Student: The target is a bacterial NUDIX hydrolase: MSIPLQTLRDLQSPFYRVGVKAMVFDDVRRLLVIYGKRGFPELPGGGWEHGETLEACLQRELQEEIGVRAKTISPIRFTFQAQTIRGWYALRLVVEVQLESLDFTFGDGMTAAKFVTKEEFLRLSYDDPADAAITACAEQIWN

The starting binder is an antibody Fv: VH: EVQLQQSGPELVKPGASVKISCKASGYTFLYFSMNWVKQSHGKSLEWIGNIMPRNGVTSYNQKFKGKATLTVDKSSTTAYMELRSLTSEDSAVYYCTRALADPLDLDYWGQGTTLTVSS VL: DIVMTQSHKFMSTSVGDRVSITCKASQDIGNFLAWYQQKPGQSPKLLIYSASIRFTGVPDRFTGSGSGTDFTFTISSVQAEDLAVYYCQQYFSEPGTFGGGTKLEIK

Predicted complex (target, then binder):
Amino acid sequence: MSIPLQTLRDLQSPFYRVGVKAMVFDDVRRLLVIYGKRGFPELPGGGWEHGETLEACLQRELQEEIGVRAKTISPIRFTFQAQTIRGWYALRLVVEVQLESLDFTFGDGMTAAKFVTKEEFLRLSYDDPADAAITACAEQIWN
Amino acid sequence: EVQLQQSGPELVKPGASVKISCKASGYTFLYFSMNWVKQSHGKSLEWIGNIMPRNGVTSYNQKFKGKATLTVDKSSTTAYMELRSLTSEDSAVYYCTRALADPLDLDYWGQGTTLTVSS
Amino acid sequence: DIVMTQSHKFMSTSVGDRVSITCKASQDIGNFLAWYQQKPGQSPKLLIYSASIRFTGVPDRFTGSGSGTDFTFTISSVQAEDLAVYYCQQYFSEPGTFGGGTKLEIK
């Protein structure tokens, strides 16, 4: 017998949606950001699904969003928490990734990608507090 | 609704400075960078620079370094541009404009401020 | 600086016609391109970003296409209120640069 869905939804706080985000640098230490249909930037990655390893999650998200695979995936470099605009709490696990290719094929609502400097990153606009929260981690990203 | 209300027209003498204001409303001021654009009579648009109100970080078009200084006042949700050492070449309409997401992707524009530099 | 070239400074058309305005970048800018409309006496207004995505509230007769260096802005059925200058702009790298504009005249 499966557990009723309503019972799972009544789980006590704190509850966090867990996601994995990739730092991808080029050879001059600019950071890859990707853009959805609304035009706002984010790091590649997404929600960690049940039954996945972290590596499997990240490979799936990279394939879905930008059509490439990771060559290497670091241990978790840092984490951060944020509340999304809808009020959900999120825990982001941040890893460093080297990609096999930069020949992107966009999917899953992604439309573009760009490498940005630290200074450019600090000036990006956001429509969601959870996405904006990573700008406070700029020292952790570039150090 | 997003609104950017600029200060009124300026008539100034060569060598003076001017400070143009841009009052923002209808959105979270700290989340979006603010840009300034010059439109000379009969010419296209030129990007001057931008500033992120959240952290005060700026970037300038090389042509306007030393000419323009961008600041914000978070409490009044107002962006400012100061233009110094004015010459007749600085006579133009100046716009503040909000970045959509990328600092250069400009979704909402102020009404413009006409600057006339005349002796 | 990336040079944005709009080959036609003026275009003349009639209400109901389809019109296309072109824009060429001096280097590959991916799809980091916007189109702006500036009606007489008004400030510019964003119509299209990411080369092809309409901004909020923009009528669907306005479309954009292209990537890399060659971009096209199309009005599928021109209306009288479309009298304006249309600018392309790259936002791939600083400084963001604009085309020279194409003035659409309605007969």
């Amino acid at each position: 017998m499966s557990i009723p869905l309503q019972t799972l939804r009544d789980l006590q706080s704190p509850f966090y949606r867990v996601g994995v985000k990739a730092m991808v640098f080029d050879d001059v230490r600019r950071l890859l950001v990707i853009y959805g249909k609304r035009g706002f930037p984010e790091l590649p990655g997404g929600g960690w699904e049940h039954g996945e390893t972290l590596e499997a999650c990240l490979q799936r998200e990279l394939q879905e969003e930008i059509g490439v695979r990771a060559k290497t995936i670091s241990p978790i470099r840092f984490t951060f928490q944020a509340q999304t605009i809808r009020g959900w709490y999120a825990l982001r696990l941040v890893v460093e990734v080297q990609l096999e290719s930069l020949d992107f094929t966009f999917g899953d609502g992604m439309t573009a990608a760009k490498f940005v400097t630290k200074e450019e990153f600090l000036r990006l606009s956001y429509d969601d507090p959870a996405d904006a929260a990573i700008t406070a981690c700029a020292e952790q990203i570039w150090n | 609704e997003v609104q950017l209300q600029q200060s009124g027209p300026e008539l100034v003498k060569p060598g003076a400075s001017v400070k143009i204001s841009c009052k923002a409303s209808g959105y979270t001021f700290l989340y979006f960078s603010m840009n300034w654009v010059k439109q000379s009579h009969g010419k296209s648009l030129e990007w001057i620079g931008n500033i992120m109100p959240r952290n005060g970080v700026t970037s300038y078009n090389q042509k306007f370094k030393g000419k323009a200084t961008l600041t914000v006042d978070k409490s009044s949700t107002t962006a400012y541009m100061e233009l110094r050492s004015l010459t007749s070449e600085d006579s133009a309409v100046y716009y503040c404009t909000r970045a959509l997401a990328d600092p250069l992707d400009l979704d909402y524009w102020g009404q413009g401020t006409t600057l006339t530099v005349s002796s | 600086d990336i040079v944005m070239t709009q080959s036609h400074k003026f275009m003349s058309t009639s209400v109901g016609d389809r019109v296309s305005i072109t824009c060429k970048a001096s280097q590959d800018i991916g799809n980091f391109l916007a189109w702006y409309q500036q009606k007489p006496g008004q400030s510019p207004k964003l119509l299209i970003y990411s080369a092809s995505i309409r901004f909020t509230g923009v009528p669907d007769r306005f479309t954009g296409s292209g990537s890399g260096t060659d971009f096209t802005f199309t009005i599928s059925s021109v209306q009288a209120e479309d009298l304006a200058v249309y600018y392309c702009q790259q936002y791939f790298s600083e400084p963001g640069t604009f085309g020279g504009g194409t003035k659409l005249e309605i007969k």

Where do they meet?

Tutor: The heavy chain lies along target residues L122 to Y126 and reaches Y35 and F40, while the light chain covers the target strand from T111 to K114. None of these binders has been made or assayed, so every structure and binding effect is a prediction. Numbering is sequential along each chain. Binder residues are marked heavy or light, and unmarked residues belong to the target. The best design so far is the reference.

Student: The first design has heavy N to Y at position 50 and heavy D to P at position 102. The asparagine hydrogen-bonds to R123; the aspartate bonds to Y35 and forms a salt bridge with K114. Does it match, exceed or fall short of the start?

Tutor: Its predicted binding falls far short, with no reliable placement on the target. Tyrosine may crowd R123, and proline cannot replace the aspartate's polar bonds.

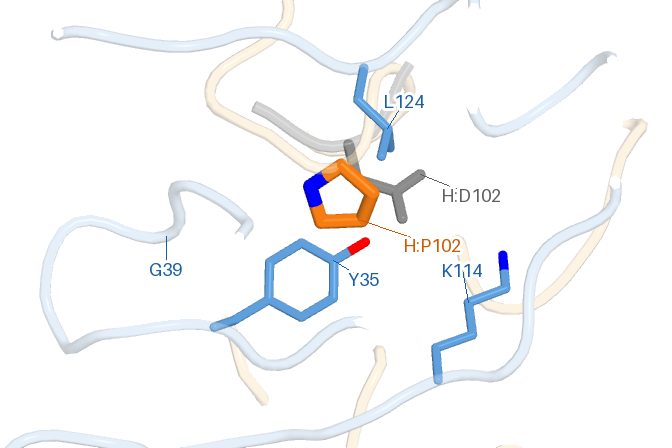
Heavy D to P at position 102, with the old side chain gray, the new one orange, and target Y35, G39, K114 and L124 blue. Each close-up shows one of several predicted models, with close polar atoms joined by dashes; the discussion ignores those that don't recur across predictions.

Student: Are heavy P to D at position 103 and light I to D at position 53 favourable? The proline rests against R123; the isoleucine grazes K37 and T111.

Tutor: They are predicted to be very unfavourable. No dependable complex emerges, perhaps because the proline helps shape its loop.

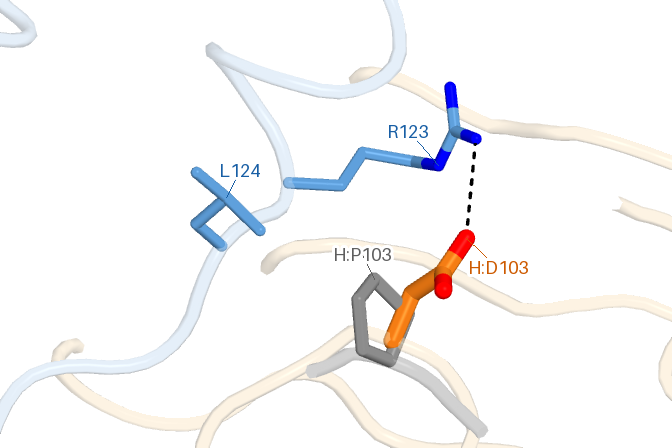
Heavy P to D at position 103, beside R123 and L124.

Student: Take heavy D to S at position 102, the partner of Y35 and K114, and light S to R at position 93, which has no stable contact. Would binding stay the same?

Tutor: No, it is predicted to increase, and this becomes the reference. Serine hydrogen-bonds to K114, while heavy A99 gains a backbone bond to S125 and heavy A101 meets Y35. The smaller residue may let the loop settle better. The arginine sits near the similarly charged R30, no obvious benefit, but the edits cannot be separated.

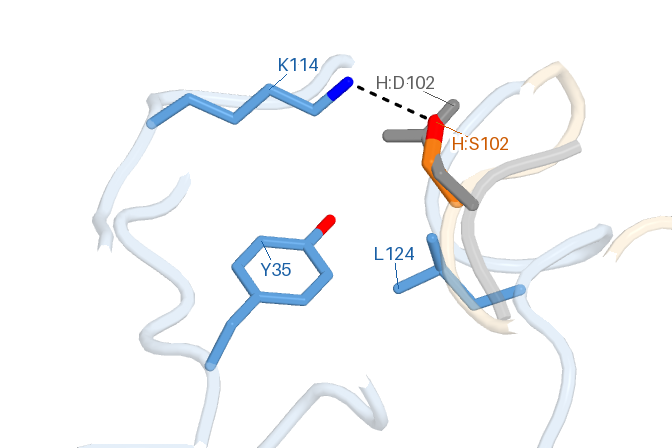
Heavy D to S at position 102, with Y35, K114 and L124.

Student: Where does a design with heavy V to D at position 57 and light F to K at position 32 land? Valine touches L122 and R123; phenylalanine covers Y35 and A112 to K114.

Tutor: Far below the reference in the predictions, without a convincing binding mode. Both edits put charge where nonpolar side chains fit, which is probably costly.

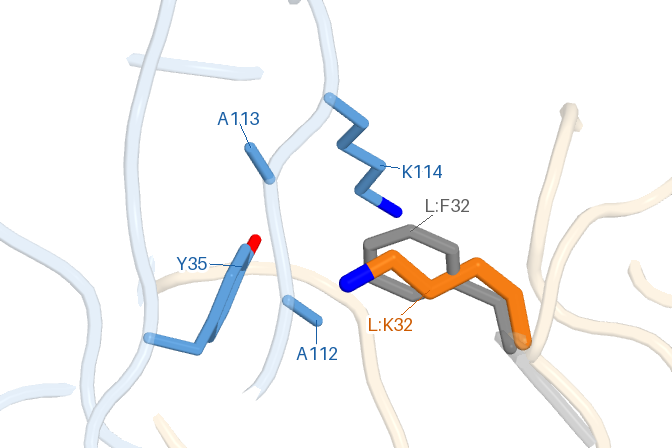
Light F to K at position 32, overlaid on the earlier design's pose beside Y35 and A112 to K114.

Student: Is heavy S to Y at position 102, with light N to Y at position 31, an upgrade? Serine bonds to K114, asparagine to the T111 backbone.

Tutor: No, it is a predicted downgrade. Heavy Y102 leans on Y35, but light Y31 finds no lasting partner. The added bulk apparently does not repay the lost hydrogen bonds.

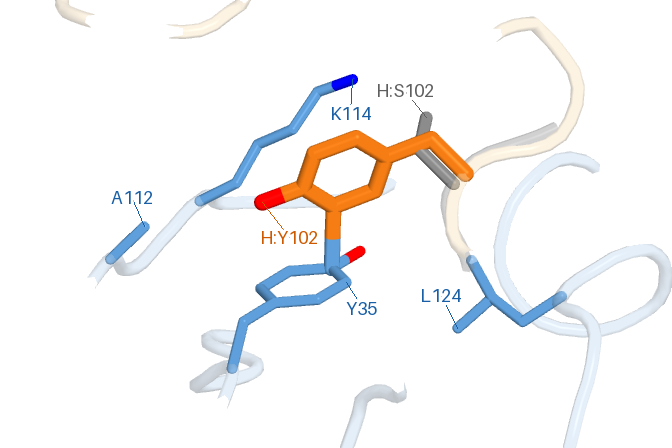
Heavy S to Y at position 102, among Y35, A112, K114 and L124.

Student: Would heavy Y to H at position 31 and light Y to I at position 49 hurt the grip? The heavy tyrosine touches P129 and bonds backbone to backbone with Y126; the light one bonds to the K37 backbone.

Tutor: Yes, modelled binding weakens. Both replacements only skim the target, and heavy R54 loses its bond to T135. Those missing bonds are a plausible cause.

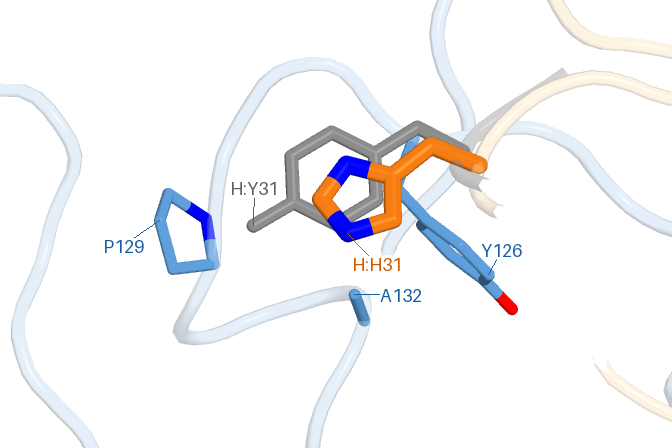
Heavy Y to H at position 31, near Y126, P129 and A132.

Student: Next is heavy Y to N at position 31, again by Y126 and P129, with heavy N to T at position 55, which bonds to the L122 backbone. Is binding retained?

Tutor: It is computed to fall short. Heavy N31 keeps the Y126 bond but loses P129, heavy T55 hardly reaches L122, and heavy R54 again releases T135. Either edit could be responsible.

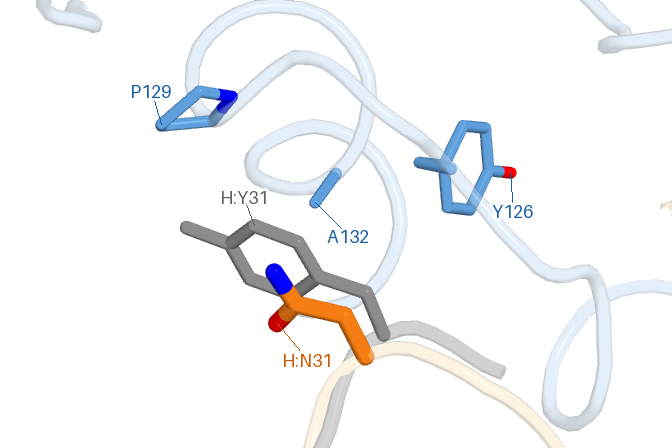
Heavy Y to N at position 31, near Y126, P129 and A132.

Student: Consider heavy S to E at position 102, the K114 partner, and light S to A at position 50, which lacks a regular contact. Favourable or unfavourable?

Tutor: Unfavourable, by prediction. Glutamate bonds to Y35 and forms a salt bridge with K114, while alanine stays uninvolved. These attractive contacts do not explain the decline.

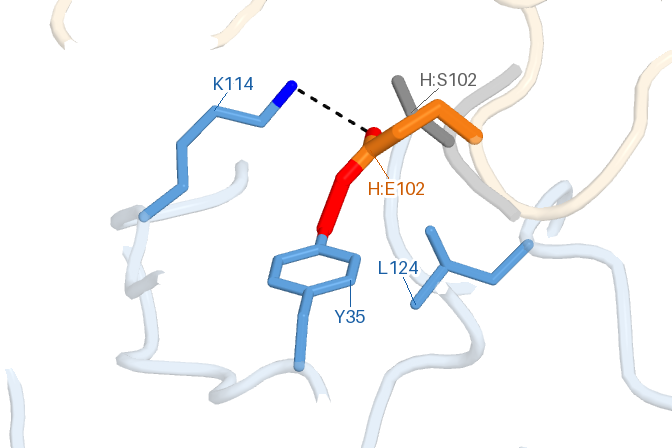
Heavy S to E at position 102, with Y35, K114 and L124.

Student: Suppose the only differences are heavy A to K at position 99, whose backbone bonds to S125, and light F to E at position 32, the ring over Y35 and A112 to K114. Is binding unchanged?

Tutor: No, it is expected to drop sharply. Lysine keeps the backbone bond and glutamate pairs with K114, but the ring's packing disappears, as do light-chain bonds to T111 and K37. A salt bridge seems a poor substitute for that broad contact.

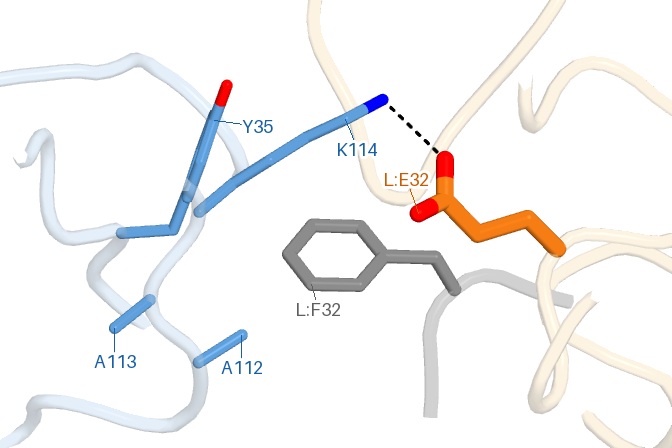
Light F to E at position 32, against Y35 and A112 to K114.

Student: Where do heavy N to T at position 55 and heavy A to N at position 101 leave us? The asparagine bonds to L122; the alanine touches Y35, G39 and F40 and pairs backbones with S125.

Tutor: Below the reference in predicted binding. Heavy T55 keeps its bond this time. Heavy N101 bonds to Y35 and G39 but gives up S125 and F40, suggesting that a larger residue displaces the loop.

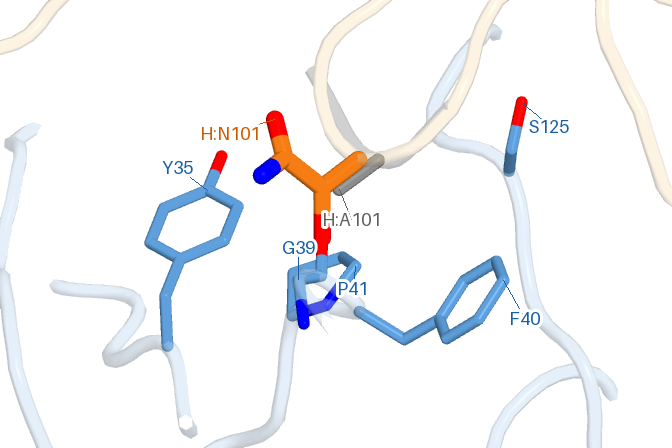
Heavy A to N at position 101, among Y35, G39, F40, P41 and S125.

Student: Is heavy F to H at position 32, with heavy L to T at position 104, an upgrade? Phenylalanine lies against F40 and S125; leucine has no consistent contact.

Tutor: Yes, it is a predicted upgrade and the new reference. Histidine sits along S125 to D127, hydrogen-bonding to D127 and the Y126 backbone. A polar ring probably suits this polar loop. Threonine stays off the target but might contribute indirectly, as neighbouring heavy P103 now reaches E120.

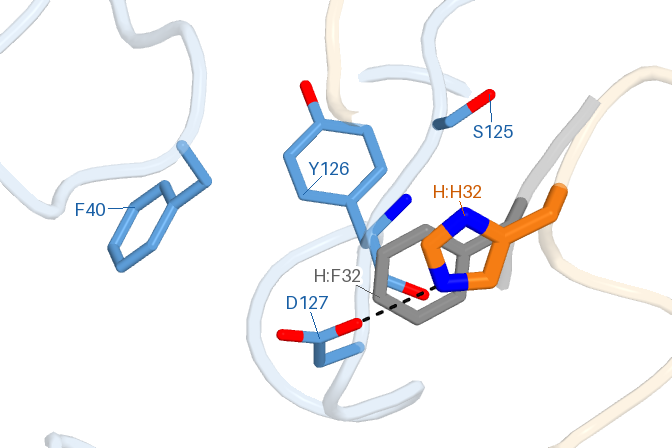
Heavy F to H at position 32, with F40 and S125 to D127.

Student: Would heavy H to F at position 32 and light Y to H at position 49 hurt? The histidine bonds to Y126 and D127; the tyrosine now merely brushes K37.

Tutor: Yes, predicted binding weakens. Phenylalanine returns to F40 and S125 without those bonds, and light H49 remains marginal. Since heavy T104 is still present, this supports a role for heavy H32, though the light edit clouds the comparison.

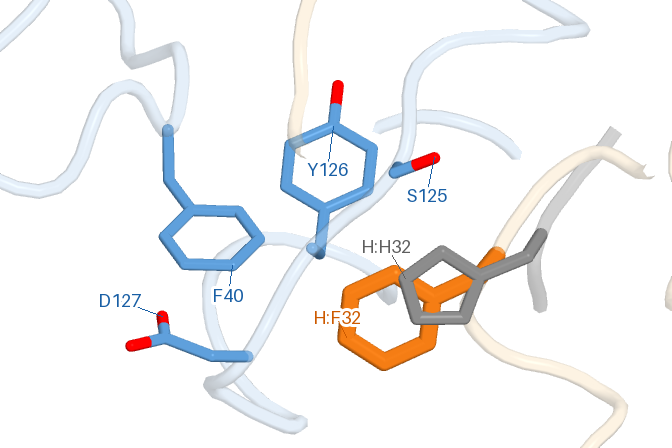
Heavy H to F at position 32, with F40 and S125 to D127.

Student: Now take heavy T to V at position 58, which grazes R123, and light N to S at position 31, which bonds to the T111 backbone. Does this match, exceed or trail the reference?

Tutor: It roughly matches in computed binding, so the reference stays. Valine still grazes R123, and serine only skims T111 and A112. The T111 bond appears dispensable here.

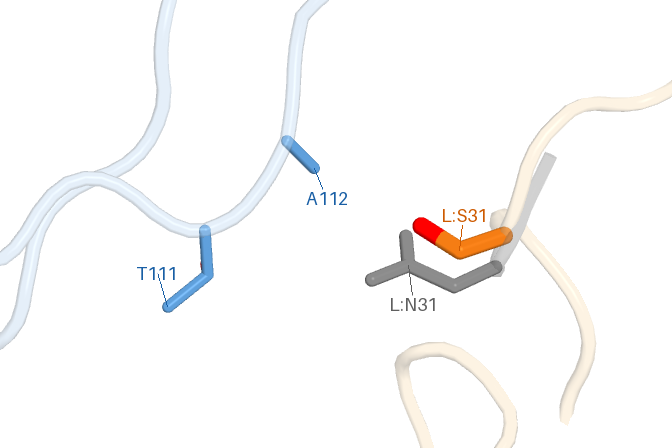
Light N to S at position 31, beside T111 and A112.

Student: Are heavy L to I at position 100 and light I to L at position 53 favourable? The old residues just reach S125 and K37, respectively.

Tutor: They are strongly unfavourable in the prediction. Heavy I100 faintly contacts R38 to F40 and S125, light L53 brushes T111, and heavy P103 leaves E120. Such modest shifts do not explain so large a loss.

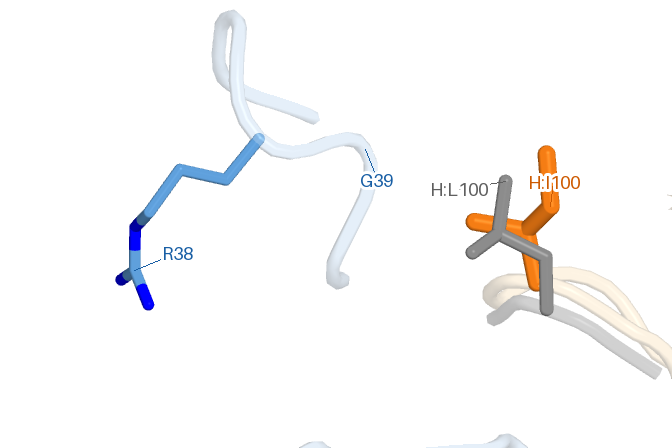
Heavy L to I at position 100, near R38 and G39.

Student: With heavy H to Y at position 32, the partner of Y126 and D127, and light Y to W at position 49, at the edge of K37, would binding stay the same?

Tutor: No, it is predicted to decrease. Tryptophan reaches G39, while tyrosine rests on F40 and S125 as phenylalanine does. Losing histidine's hydrogen bonds is again a likely cost.

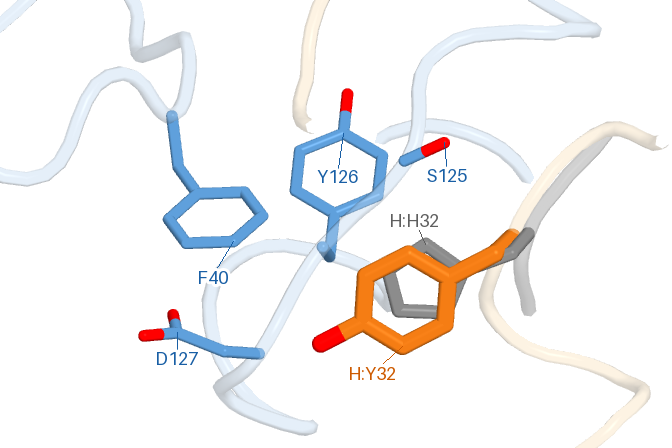
Heavy H to Y at position 32, with F40 and S125 to D127.

Student: Where does heavy T to V at position 28, with heavy Y to T at position 31, land? The threonine grazes D127 and P129; the tyrosine pairs backbones with Y126 and touches P129 and A132.

Tutor: About on par in predicted binding, leaving the reference unchanged. Both new residues touch P129, and heavy T31 keeps the backbone pairing while adding a side-chain bond to the Y126 backbone. Together they may compensate for the ring.

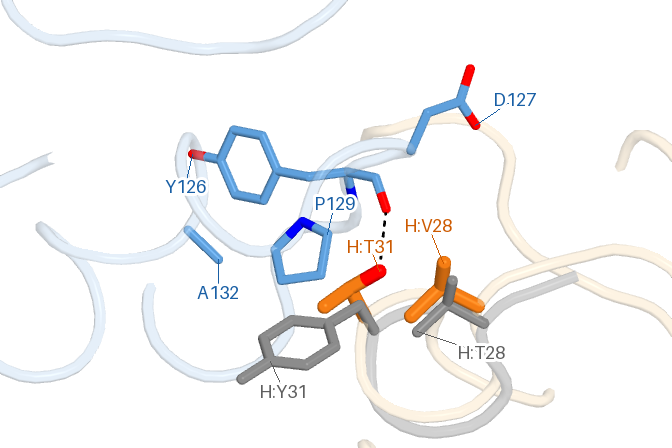
Heavy Y to T at position 31 and T to V at position 28, near Y126, D127, P129 and A132.

Student: Is heavy N to A at position 50, with light E to W at position 94, an upgrade? Both old residues hold R123, by a hydrogen bond and a salt bridge respectively, though the glutamate also lies near E120.

Tutor: No, it is a severe predicted downgrade, with no trustworthy docking. Stripping these polar partners from R123 is the probable reason, although tryptophan's bulk may also matter.

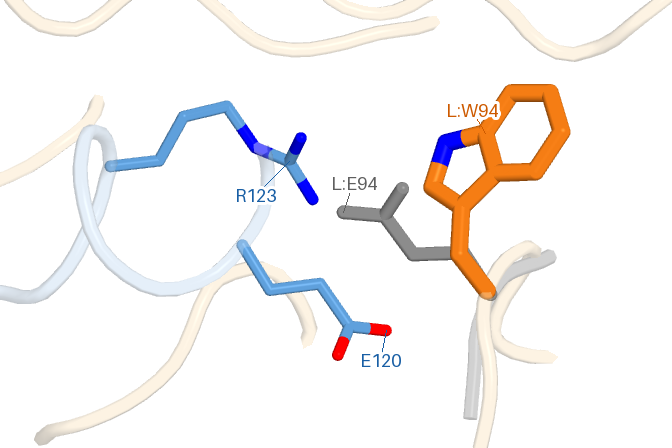
Light E to W at position 94, beside E120 and R123.

Student: Which design is best overall?

Tutor: The one with heavy F to H at position 32, heavy D to S at position 102, heavy L to T at position 104 and light S to R at position 93: VH: EVQLQQSGPELVKPGASVKISCKASGYTFLYHSMNWVKQSHGKSLEWIGNIMPRNGVTSYNQKFKGKATLTVDKSSTTAYMELRSLTSEDSAVYYCTRALASPTDLDYWGQGTTLTVSS VL: DIVMTQSHKFMSTSVGDRVSITCKASQDIGNFLAWYQQKPGQSPKLLIYSASIRFTGVPDRFTGSGSGTDFTFTISSVQAEDLAVYYCQQYFREPGTFGGGTKLEIK

It is predicted to bind far better than the start. Its confidently modelled interface also has salt bridges from heavy R98 to D127 and from light R93 to E120.

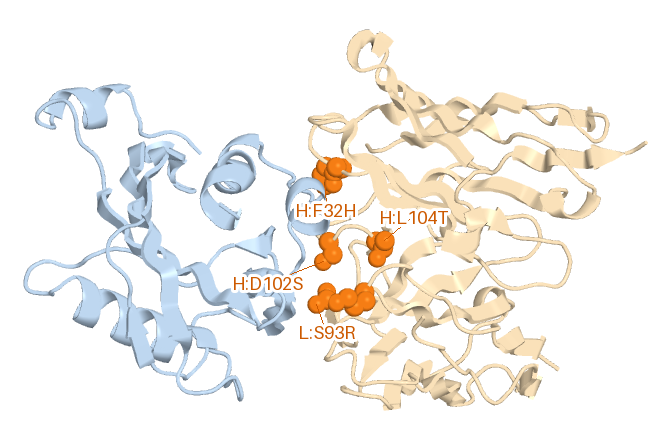
The whole final complex, with the target pale blue, the binder pale orange, and side chains that differ from the start as orange spheres.

Student: So what does this target want?

Tutor: The edits come in pairs, so single-position preferences are inferences. The predictions favour polar partners for R123, at heavy N50 and light E94, with nonpolar support from heavy V57 and heavy P103. They favour an aromatic ring at light position 32 over Y35 and the K114 strand. Along S125 to P129, they prefer a hydrogen-bonding histidine at heavy position 32, and a residue at heavy position 31 that keeps both Y126 and P129 engaged. Small side chains suit heavy positions 101 and 102, and leucine is the safer choice at heavy position 100. They argue against putting charge in place of nonpolar packing, enlarging those small loop residues, or depriving R123 of its partners.